Side-chain substitutions in a minibinder for a sulfotransferase

The target is a sulfotransferase family protein, and the binder is a 64-residue miniprotein that meets it with two helices and the loop between them.

Target sequence: MTRPLRLSVWSGPRNVSTALMYSFRERADTTVVDEPLYGHYLRVSGAPHPGRDEVLASMDTDGERVVREVLLGDYAAPVVMFKNMAHHLVGLERAFLGELTNVLLTRDPYDMLPSLAQRLPEPTLRDTGLTEQVALLEFVLERGQEPVVIDAKALLQDPEGVLRAVCRRLGLPFDPAMLAWPAGPKPEDGVWARHWYANVHRSSTFAPYTPKADPLPAHLTPLLEVCAPLYERLAAYAVSPER

Starting binder: HKLTPEELEELRKKEYREKFSMFLDYMDDGNLGGDIDEEEFQKAFKLFEEQFEKKMKKIEEANQ

Structure prediction before any mutation:
Amino acid sequence: MTRPLRLSVWSGPRNVSTALMYSFRERADTTVVDEPLYGHYLRVSGAPHPGRDEVLASMDTDGERVVREVLLGDYAAPVVMFKNMAHHLVGLERAFLGELTNVLLTRDPYDMLPSLAQRLPEPTLRDTGLTEQVALLEFVLERGQEPVVIDAKALLQDPEGVLRAVCRRLGLPFDPAMLAWPAGPKPEDGVWARHWYANVHRSSTFAPYTPKADPLPAHLTPLLEVCAPLYERLAAYAVSPER
Amino acid sequence: HKLTPEELEELRKKEYREKFSMFLDYMDDGNLGGDIDEEEFQKAFKLFEEQFEKKMKKIEEANQ
């Protein structure tokens, strides 16, 4: 059996990774896996997520076993795409990242912070997930891997151009099927989808990028200034859209 | 061993802030460009509060 290309897409909170998974799902050569480390994350962190008990009962919560059997497992498709969250790596040794083709999905803090502040009025750098993403970038760079970075704004502004660039970097043909997907739940969705995926289930394409209408609230400016160099570090590796 | 009422209140505030921040680490916002759907949030938040209160009740009972 030929070893698959193992794409691991690592995102932080407040991004479009489920839409990206649905995009990749439309490729005939690709199978997708929804957040296989989530059970591990819930067990180790105690995070109080809706559906926590259902996830813990249905998923393998042993992160090292999930790494061996799922992330590094066998797949019939020539491509397997894992939708992963960077903060789910808590408590895991990271050497296995060298066996994956790592993709980072990041978001401009100018877009992220107002959304986060709606629910968490005084957010901190920890709440942004940017430090985990930069740590992951630095880890794989130090080990000689050149990761692919996707900027969410660029993706939403030009999905075809960005996906063409991503596919070229990954050695995959671009497939225009990636630009649309059927609405509704997918068999690959995790059991948590009933809590979180209502909007993406109503979608069939990437939503157009909509710039924020109002200026950034003044109280968020100090945090934005801390976030900006972290985002710029990630963005330096972001793909440029192709025509 | 036993916390004063003031110490219990400070523990509760600290736990709430920490657990609420972890609650917000949940999955991406779907295809909204990072914005949370309000109806989904309110359903999830109700469950978070129920879980948090149950946990705090156990802590307070153990402190008696």
């Amino acid at each position: 059996m030929t070893r698959p290309l193992r794409l691991s897409v690592w995102s932080g909170p407040r991004n479009v990774s489920t839409a990206l998974m649905y995009s990749f799902r439309e490729r005939a050569d690709t199978t997708v896996v929804d957040e296989p480390l989530y059970g591990h994350y819930l067990r180790v962190s105690g995070a109080p997520h809706p559906g926590r008990d259902e996830v813990l009962a249905s998923m393998d919560t042993d992160g090292e076993r999930v790494v061996r059997e799922v992330l590094l497992g066998d797949y019939a498709a020539p491509v397997v795409m894992f939708k992963n969250m960077a903060h789910h790596l808590v408590g895991l040794e990271r050497a296995f990242l060298g066996e994956l083709t790592n993709v980072l999905l990041t978001r401009d803090p100018y877009d992220m912070l107002p959304s986060l502040a709606q629910r968490l009025p005084e957010p901190t750098l920890r709440d942004t997930g940017l430090t985990e993403q930069v740590a992951l970038l630095e880890f794989v760079l130090e080990r000689g891997q050149e990761p692919v970075v996707i900027d969410a704004k660029a993706l939403l502004q030009d999905p075809e151009g960005v996906l063409r660039a991503v596919c070229r970097r990954l050695g995959l043909p671009f497939d225009p099927a990636m630009l649309a997907w059927p609405a509704g739940p997918k068999p690959e969705d995790g059991v948590w989808a009933r809590h979180w995926y209502a909007n993406v289930h109503r979608s069939s394409t990437f939503a157009p990028y909509t710039p924020k209408a109002d200026p950034l609230p003044a109280h968020l400016t100090p945090l934005l200034e801390v976030c900006a160099p972290l985002y710029e570090r990630l963005a330096a590796y972001a793909v440029s859209p192709e025509r | 061993h036993k916390l004063t009422p003031e110490e219990l209140e400070e523990l509760r505030k600290k736990e709430y802030r920490e657990k609420f921040s972890m609650f917000l680490d949940y999955m991406d916002d779907g295809n909204l460009g990072g914005d949370i759907d309000e109806e989904e949030f309110q359903k999830a938040f109700k469950l978070f509060e129920e879980q948090f209160e149950k946990k705090m009740k156990k802590i307070e009972e153990a402190n008696q």

The site on the target combines nonpolar surfaces at Pro48, Pro50, Leu120 and Trp196 with polar groups such as Ser17, Thr18, His49 and His87. Its charged residues include Arg14, Arg119 and Asp127, and a loop at Thr205 to Ala207 offers backbone for hydrogen bonding.

All structures and outcomes here are computed predictions, untested by experiment. Each step is compared with the baseline, the best design up to that point.

What happens when binder Gln51, in the second helix, is changed to Glu? The design is predicted to bind more tightly and becomes the baseline. Gln only grazes target Pro48 and His49, whereas Glu settles against Pro48. Elsewhere, binder Lys19 and Asp25 gain packing. Closer packing may explain the gain, though some hydrogen bonds are lost and the new negative charge lies near target Asp53.

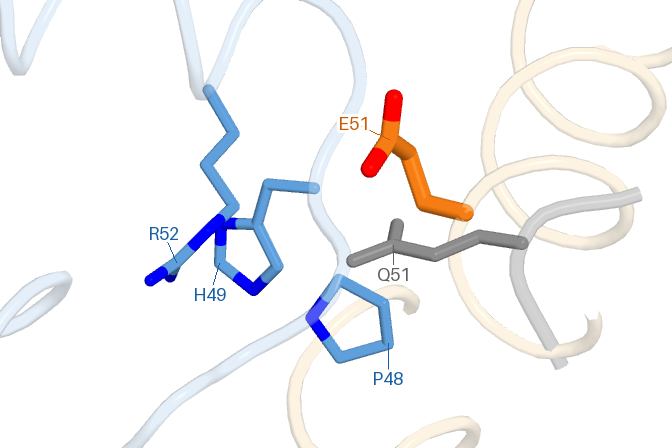
Binder Gln51 to Glu, with the old side chain in gray, the new one in orange, and target Pro48, His49 and Arg52 in blue. Throughout, dashed lines are the polar contacts of just the one model drawn; only those that persist from model to model count as bonds in the text.

How does the binder respond to Glu40 to Asn in the same helix? The substitution is predicted to be tolerated, and the baseline stays. Glu rests on target Ala198, while the shorter, neutral Asn only skims Ala198 and Arg202. That packing seems to contribute little.

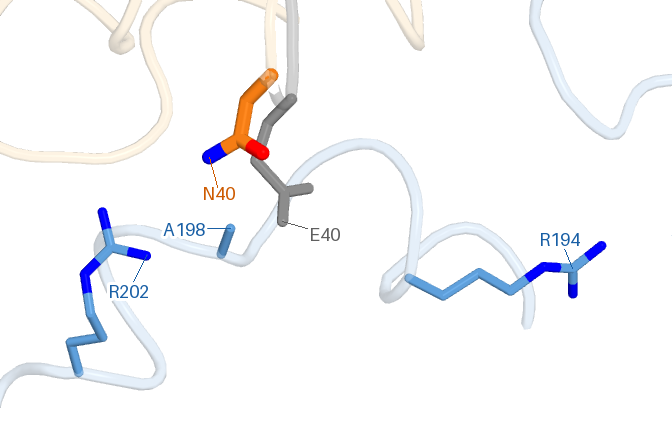
Binder Glu40 to Asn beside target Arg194, Ala198 and Arg202.

What about Phe23 to Tyr in the binder's first helix, together with Asn31 to His in its loop? The pair is predicted to be severely damaging and is dropped. In the baseline, Phe23 lies against target Pro50 and Trp196, and Asn31 hydrogen-bonds to the target backbone at Thr205 and Ala207. The variant cannot be placed reliably on the target, and this step alone cannot assign the blame.

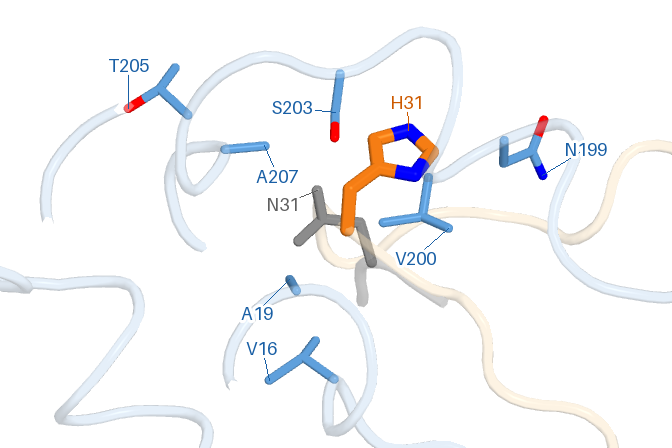
Binder Asn31 to His among target residues including Asn199, Thr205 and Ala207.

Does Tyr26 to Met, in the binder's first helix, make a difference? Predicted binding is about the same, so Tyr stays. Met gives up a hydrogen bond to target Glu35 but still packs against target Tyr38, His49 and Trp196, and it reaches Trp192. A flexible nonpolar chain can apparently stand in for the ring in these aromatic surroundings.

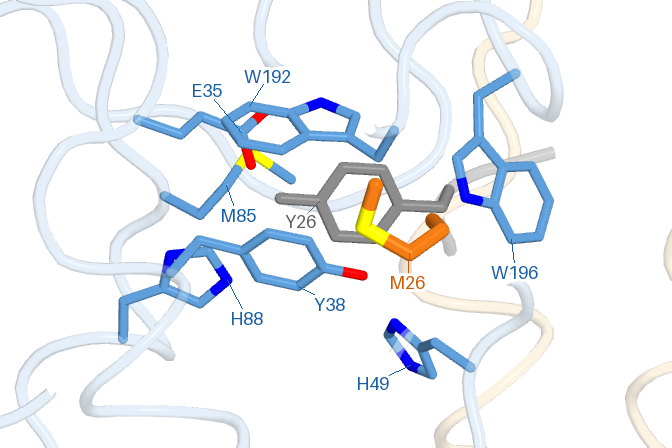
Binder Tyr26 to Met with target Glu35, Tyr38, His49, Trp192 and Trp196.

What does binder Phe23 to Tyr do by itself? This variant is predicted to bind far more weakly and is set aside. Again no dependable bound structure emerges. Tyr adds only a hydroxyl, so the surface at target Pro50 and Trp196 may lack room or a polar partner for it. This substitution is enough to account for the earlier pair's loss, leaving the effect of binder His31 unknown.

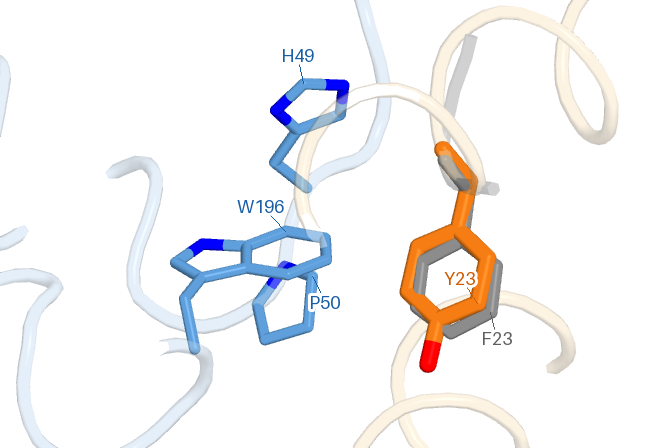
Binder Phe23 to Tyr next to target His49, Pro50 and Trp196.

And the neighbouring binder substitution, Met22 to Asp? It is predicted to be advantageous and is carried forward. Met leans on target Ala47, whereas Asp hydrogen-bonds to target Tyr41 and His49, whose polar groups probably suit a carboxylate better. Binder Tyr26 also gains packing on target Met85 and a hydrogen bond to His87.

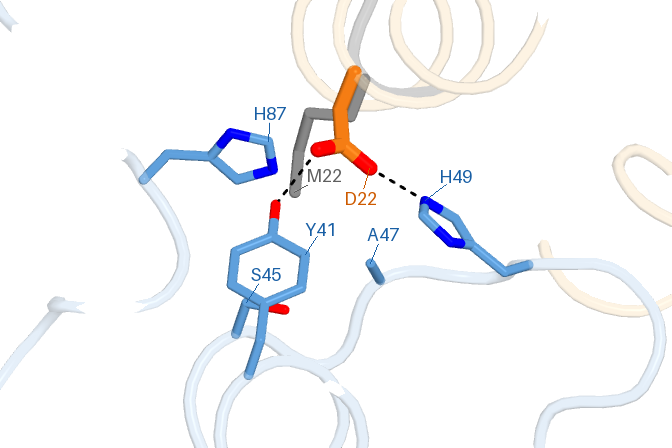
Binder Met22 to Asp near target Tyr41, Ala47, His49 and His87.

What follows from pairing Leu32 to Val in the binder's loop with Phe41 to Met in its second helix? Much weaker binding is predicted, and neither is kept. Leu32 has no consistent partner, while Val touches target Ala207. Met, like Phe, lies along target Arg119. Binder Glu40 loses a salt bridge to target Arg202, but the contacts do not readily explain so large a drop.

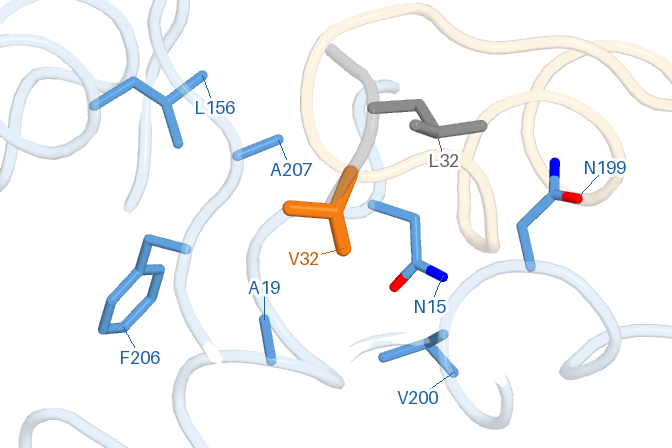
Binder Leu32 to Val with target residues including Ala19, Phe206 and Ala207.

How do binder Leu32 to Gln and, in the second helix, Ala44 to Glu fare together? The design is predicted to bind more tightly, and both enter the baseline. Unlike Leu, Gln32 nestles against target Ala19, Phe206 and Ala207 and hydrogen-bonds to the backbone of Thr205 and Ala207. Ala44 scarcely reaches target His195, whereas Glu forms a hydrogen bond with it. Longer polar side chains seem to bridge gaps here, though their separate contributions are unknown.

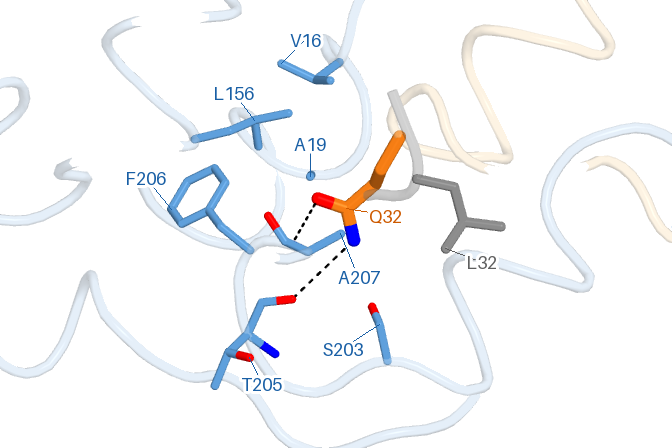
Binder Leu32 to Gln alongside target Ala19, Thr205, Phe206 and Ala207.

What is the effect of binder Phe41 to Tyr? It is predicted to be tolerated, with no change of baseline. Either ring packs against target Arg119, so this position appears to accommodate a hydroxyl in a way that binder position 23 does not.

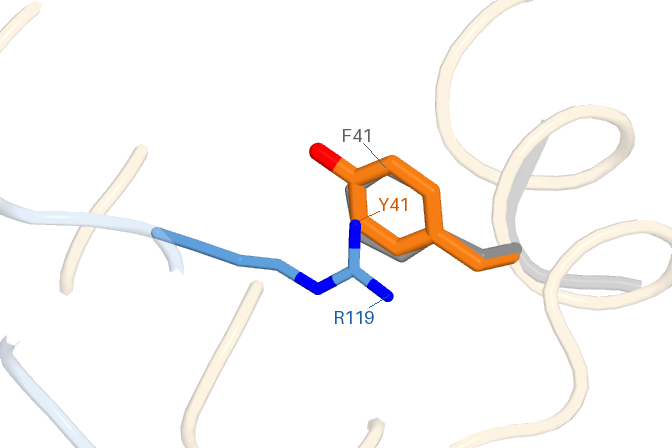
Binder Phe41 to Tyr beside target Arg119.

What if the binder's first helix takes both Leu24 to Gln and Tyr26 to Ile? The combination is predicted to be highly damaging and is discarded. Gln24 keeps contact with target Arg119 and gains Arg14, but loses the Leu120 contact that Leu makes. Ile26 retains only target Trp196, giving up Tyr's packing on Tyr38, His49 and Met85 and its hydrogen bonds to His87 and His88. Either loss of packing could contribute.

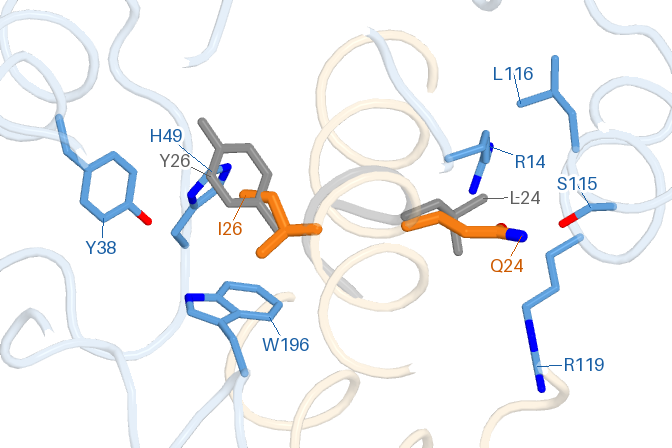
Binder Tyr26 to Ile and Leu24 to Gln with target Arg14, Tyr38, His49, Arg119 and Trp196.

Does Arg17 to Lys, also in the binder's first helix, shift anything? Predicted binding is essentially unchanged, and Arg remains. Lys preserves the hydrogen bond to the backbone of target Glu122 but loses the salt bridge with Asp127 and the packing on Leu120. Those contacts therefore look dispensable.

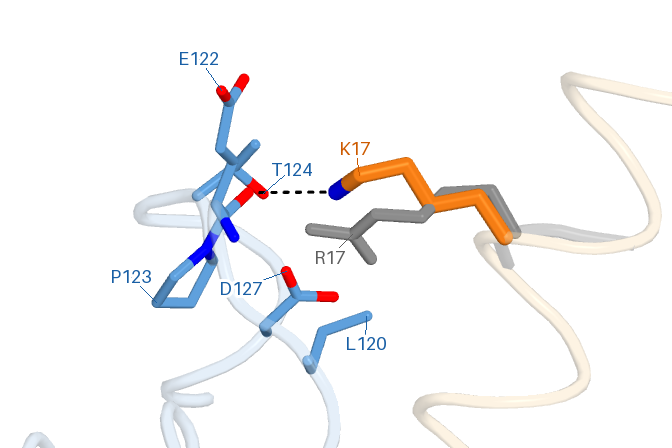
Binder Arg17 to Lys near target Leu120, Glu122 and Asp127.

Where do Glu38 to Phe and Phe52 to Trp, both in the binder's second helix, lead? The variant is predicted to bind more weakly and is not retained. Glu38 forms a salt bridge with target Arg119, while Phe finds no lasting partner. Trp52 sits on target Pro48 just as Phe does. The missing charge pair is a plausible cause, although the bulkier Trp cannot be excluded.

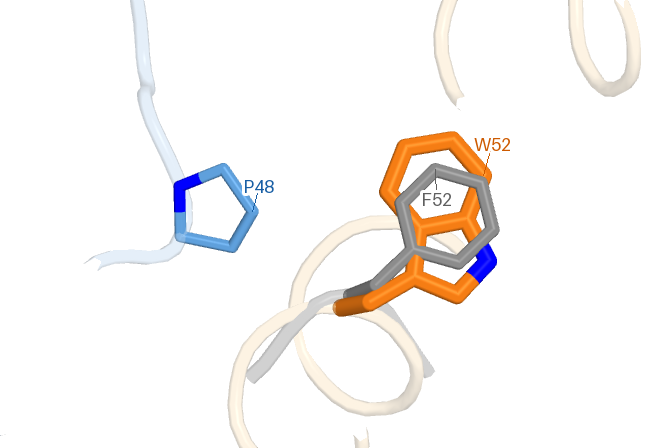
Binder Phe52 to Trp next to target Pro48.

How does binder Glu44 to His compare? It is predicted to be damaging, so Glu stays. His still touches target His195, but its hydrogen bond goes to that residue's backbone instead of its side chain, and binder Glu40 loses its salt bridge to target Arg202. A carboxylate may be the better partner for the His195 ring.

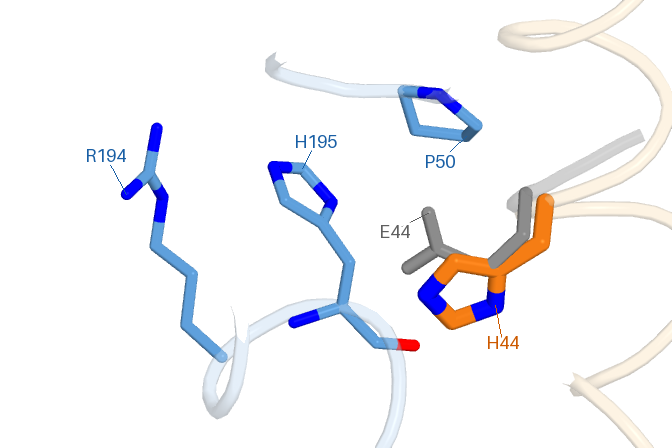
Binder Glu44 to His with target Pro50, Arg194 and His195.

What comes of Lys19 to Thr in the binder's first helix, combined with Glu40 to Asn? Tighter binding is predicted, and the pair joins the baseline. Lys19 touches target Ala47 and Pro48, while Thr keeps only Pro48. Asn40 gives up the salt bridge to target Arg202, and binder Gln32 gains packing on target Val16. These contacts do not clearly explain the gain. Asn40 made little difference earlier, which points toward Thr19, but that was on a different baseline.

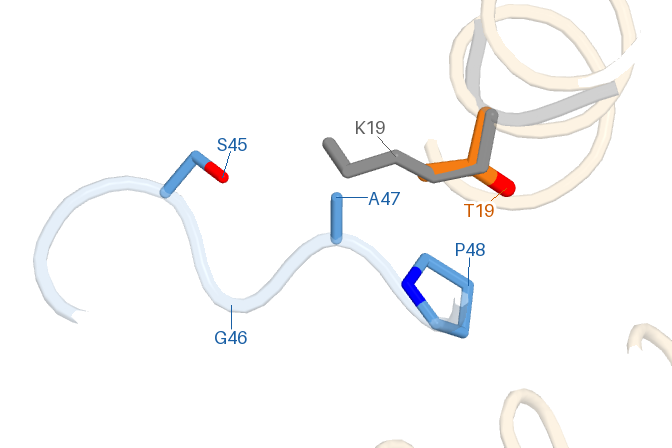
Binder Lys19 to Thr beside target Ser45, Gly46, Ala47 and Pro48.

What do Asp29 to Gln and Gly30 to Tyr do in the binder's loop? The design is predicted to bind far more weakly, and the baseline stands. Asp29 hydrogen-bonds to target Ser17 and Thr18 and pairs with Lys83, whereas Gln merely brushes target Arg14. Tyr30, like Gly, hardly meets target Asn199 and Val200, and the binder shifts on the target. Losing the charged anchor, the flexibility of Gly, or both could be responsible.

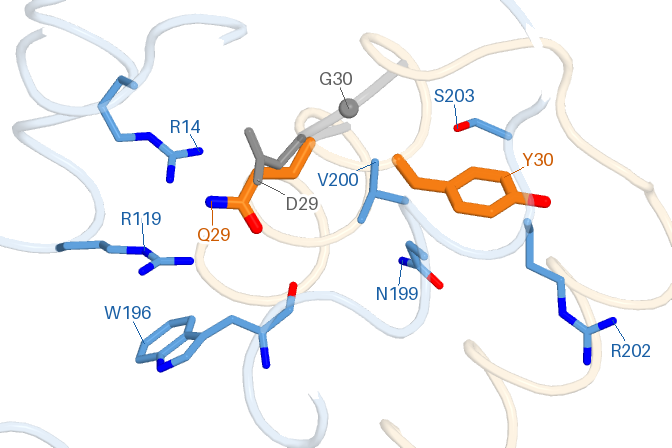
Binder Asp29 to Gln and Gly30 to Tyr, with the old binder overlaid on the new pose, near target Arg14, Asn199 and Val200.

The best design overall carries Lys19 to Thr, Met22 to Asp, Leu32 to Gln, Glu40 to Asn, Ala44 to Glu and Gln51 to Glu. It is predicted to bind far more tightly than the start, and its interface is modelled with confidence.

Final binder: HKLTPEELEELRKKEYRETFSDFLDYMDDGNQGGDIDEENFQKEFKLFEEEFEKKMKKIEEANQ

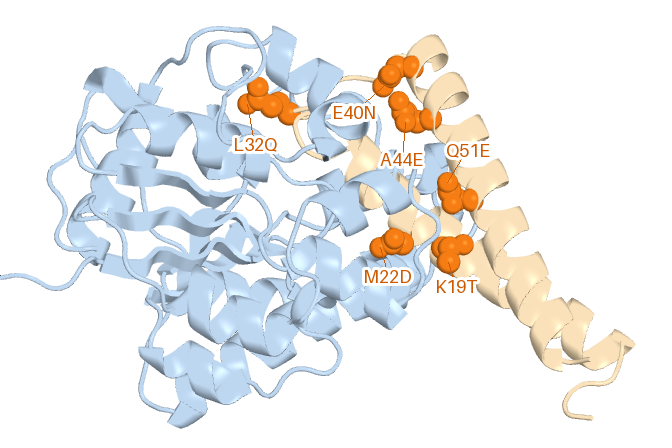
The whole final complex, with the target in pale blue, the binder in pale orange, and side chains that differ from the start as orange spheres.

The predictions favor a binder that combines nonpolar packing with well-placed polar groups. In the first helix, that means Phe23 against target Pro50 and Trp196, Asp22 bonding to target Tyr41 and His49, Leu24 on target Leu120, and a long side chain such as Tyr or Met at position 26. In the loop, they favor Asp29 facing target Ser17, Thr18 and Lys83, followed by Gly30, with Gln32 reaching the target backbone. In the second helix, they favor Glu38 and an aromatic residue at position 41 by target Arg119, Glu44 at target His195, and Glu51 at target Pro48. Several of these preferences rest on paired substitutions.

Binder positions 17 and 40 appear to allow modest changes. The clearest thing to avoid is a hydroxyl on the ring at position 23. The predictions also disfavor combinations that strip packing from binder positions 24 and 26 or remove the acids at 29 or 38.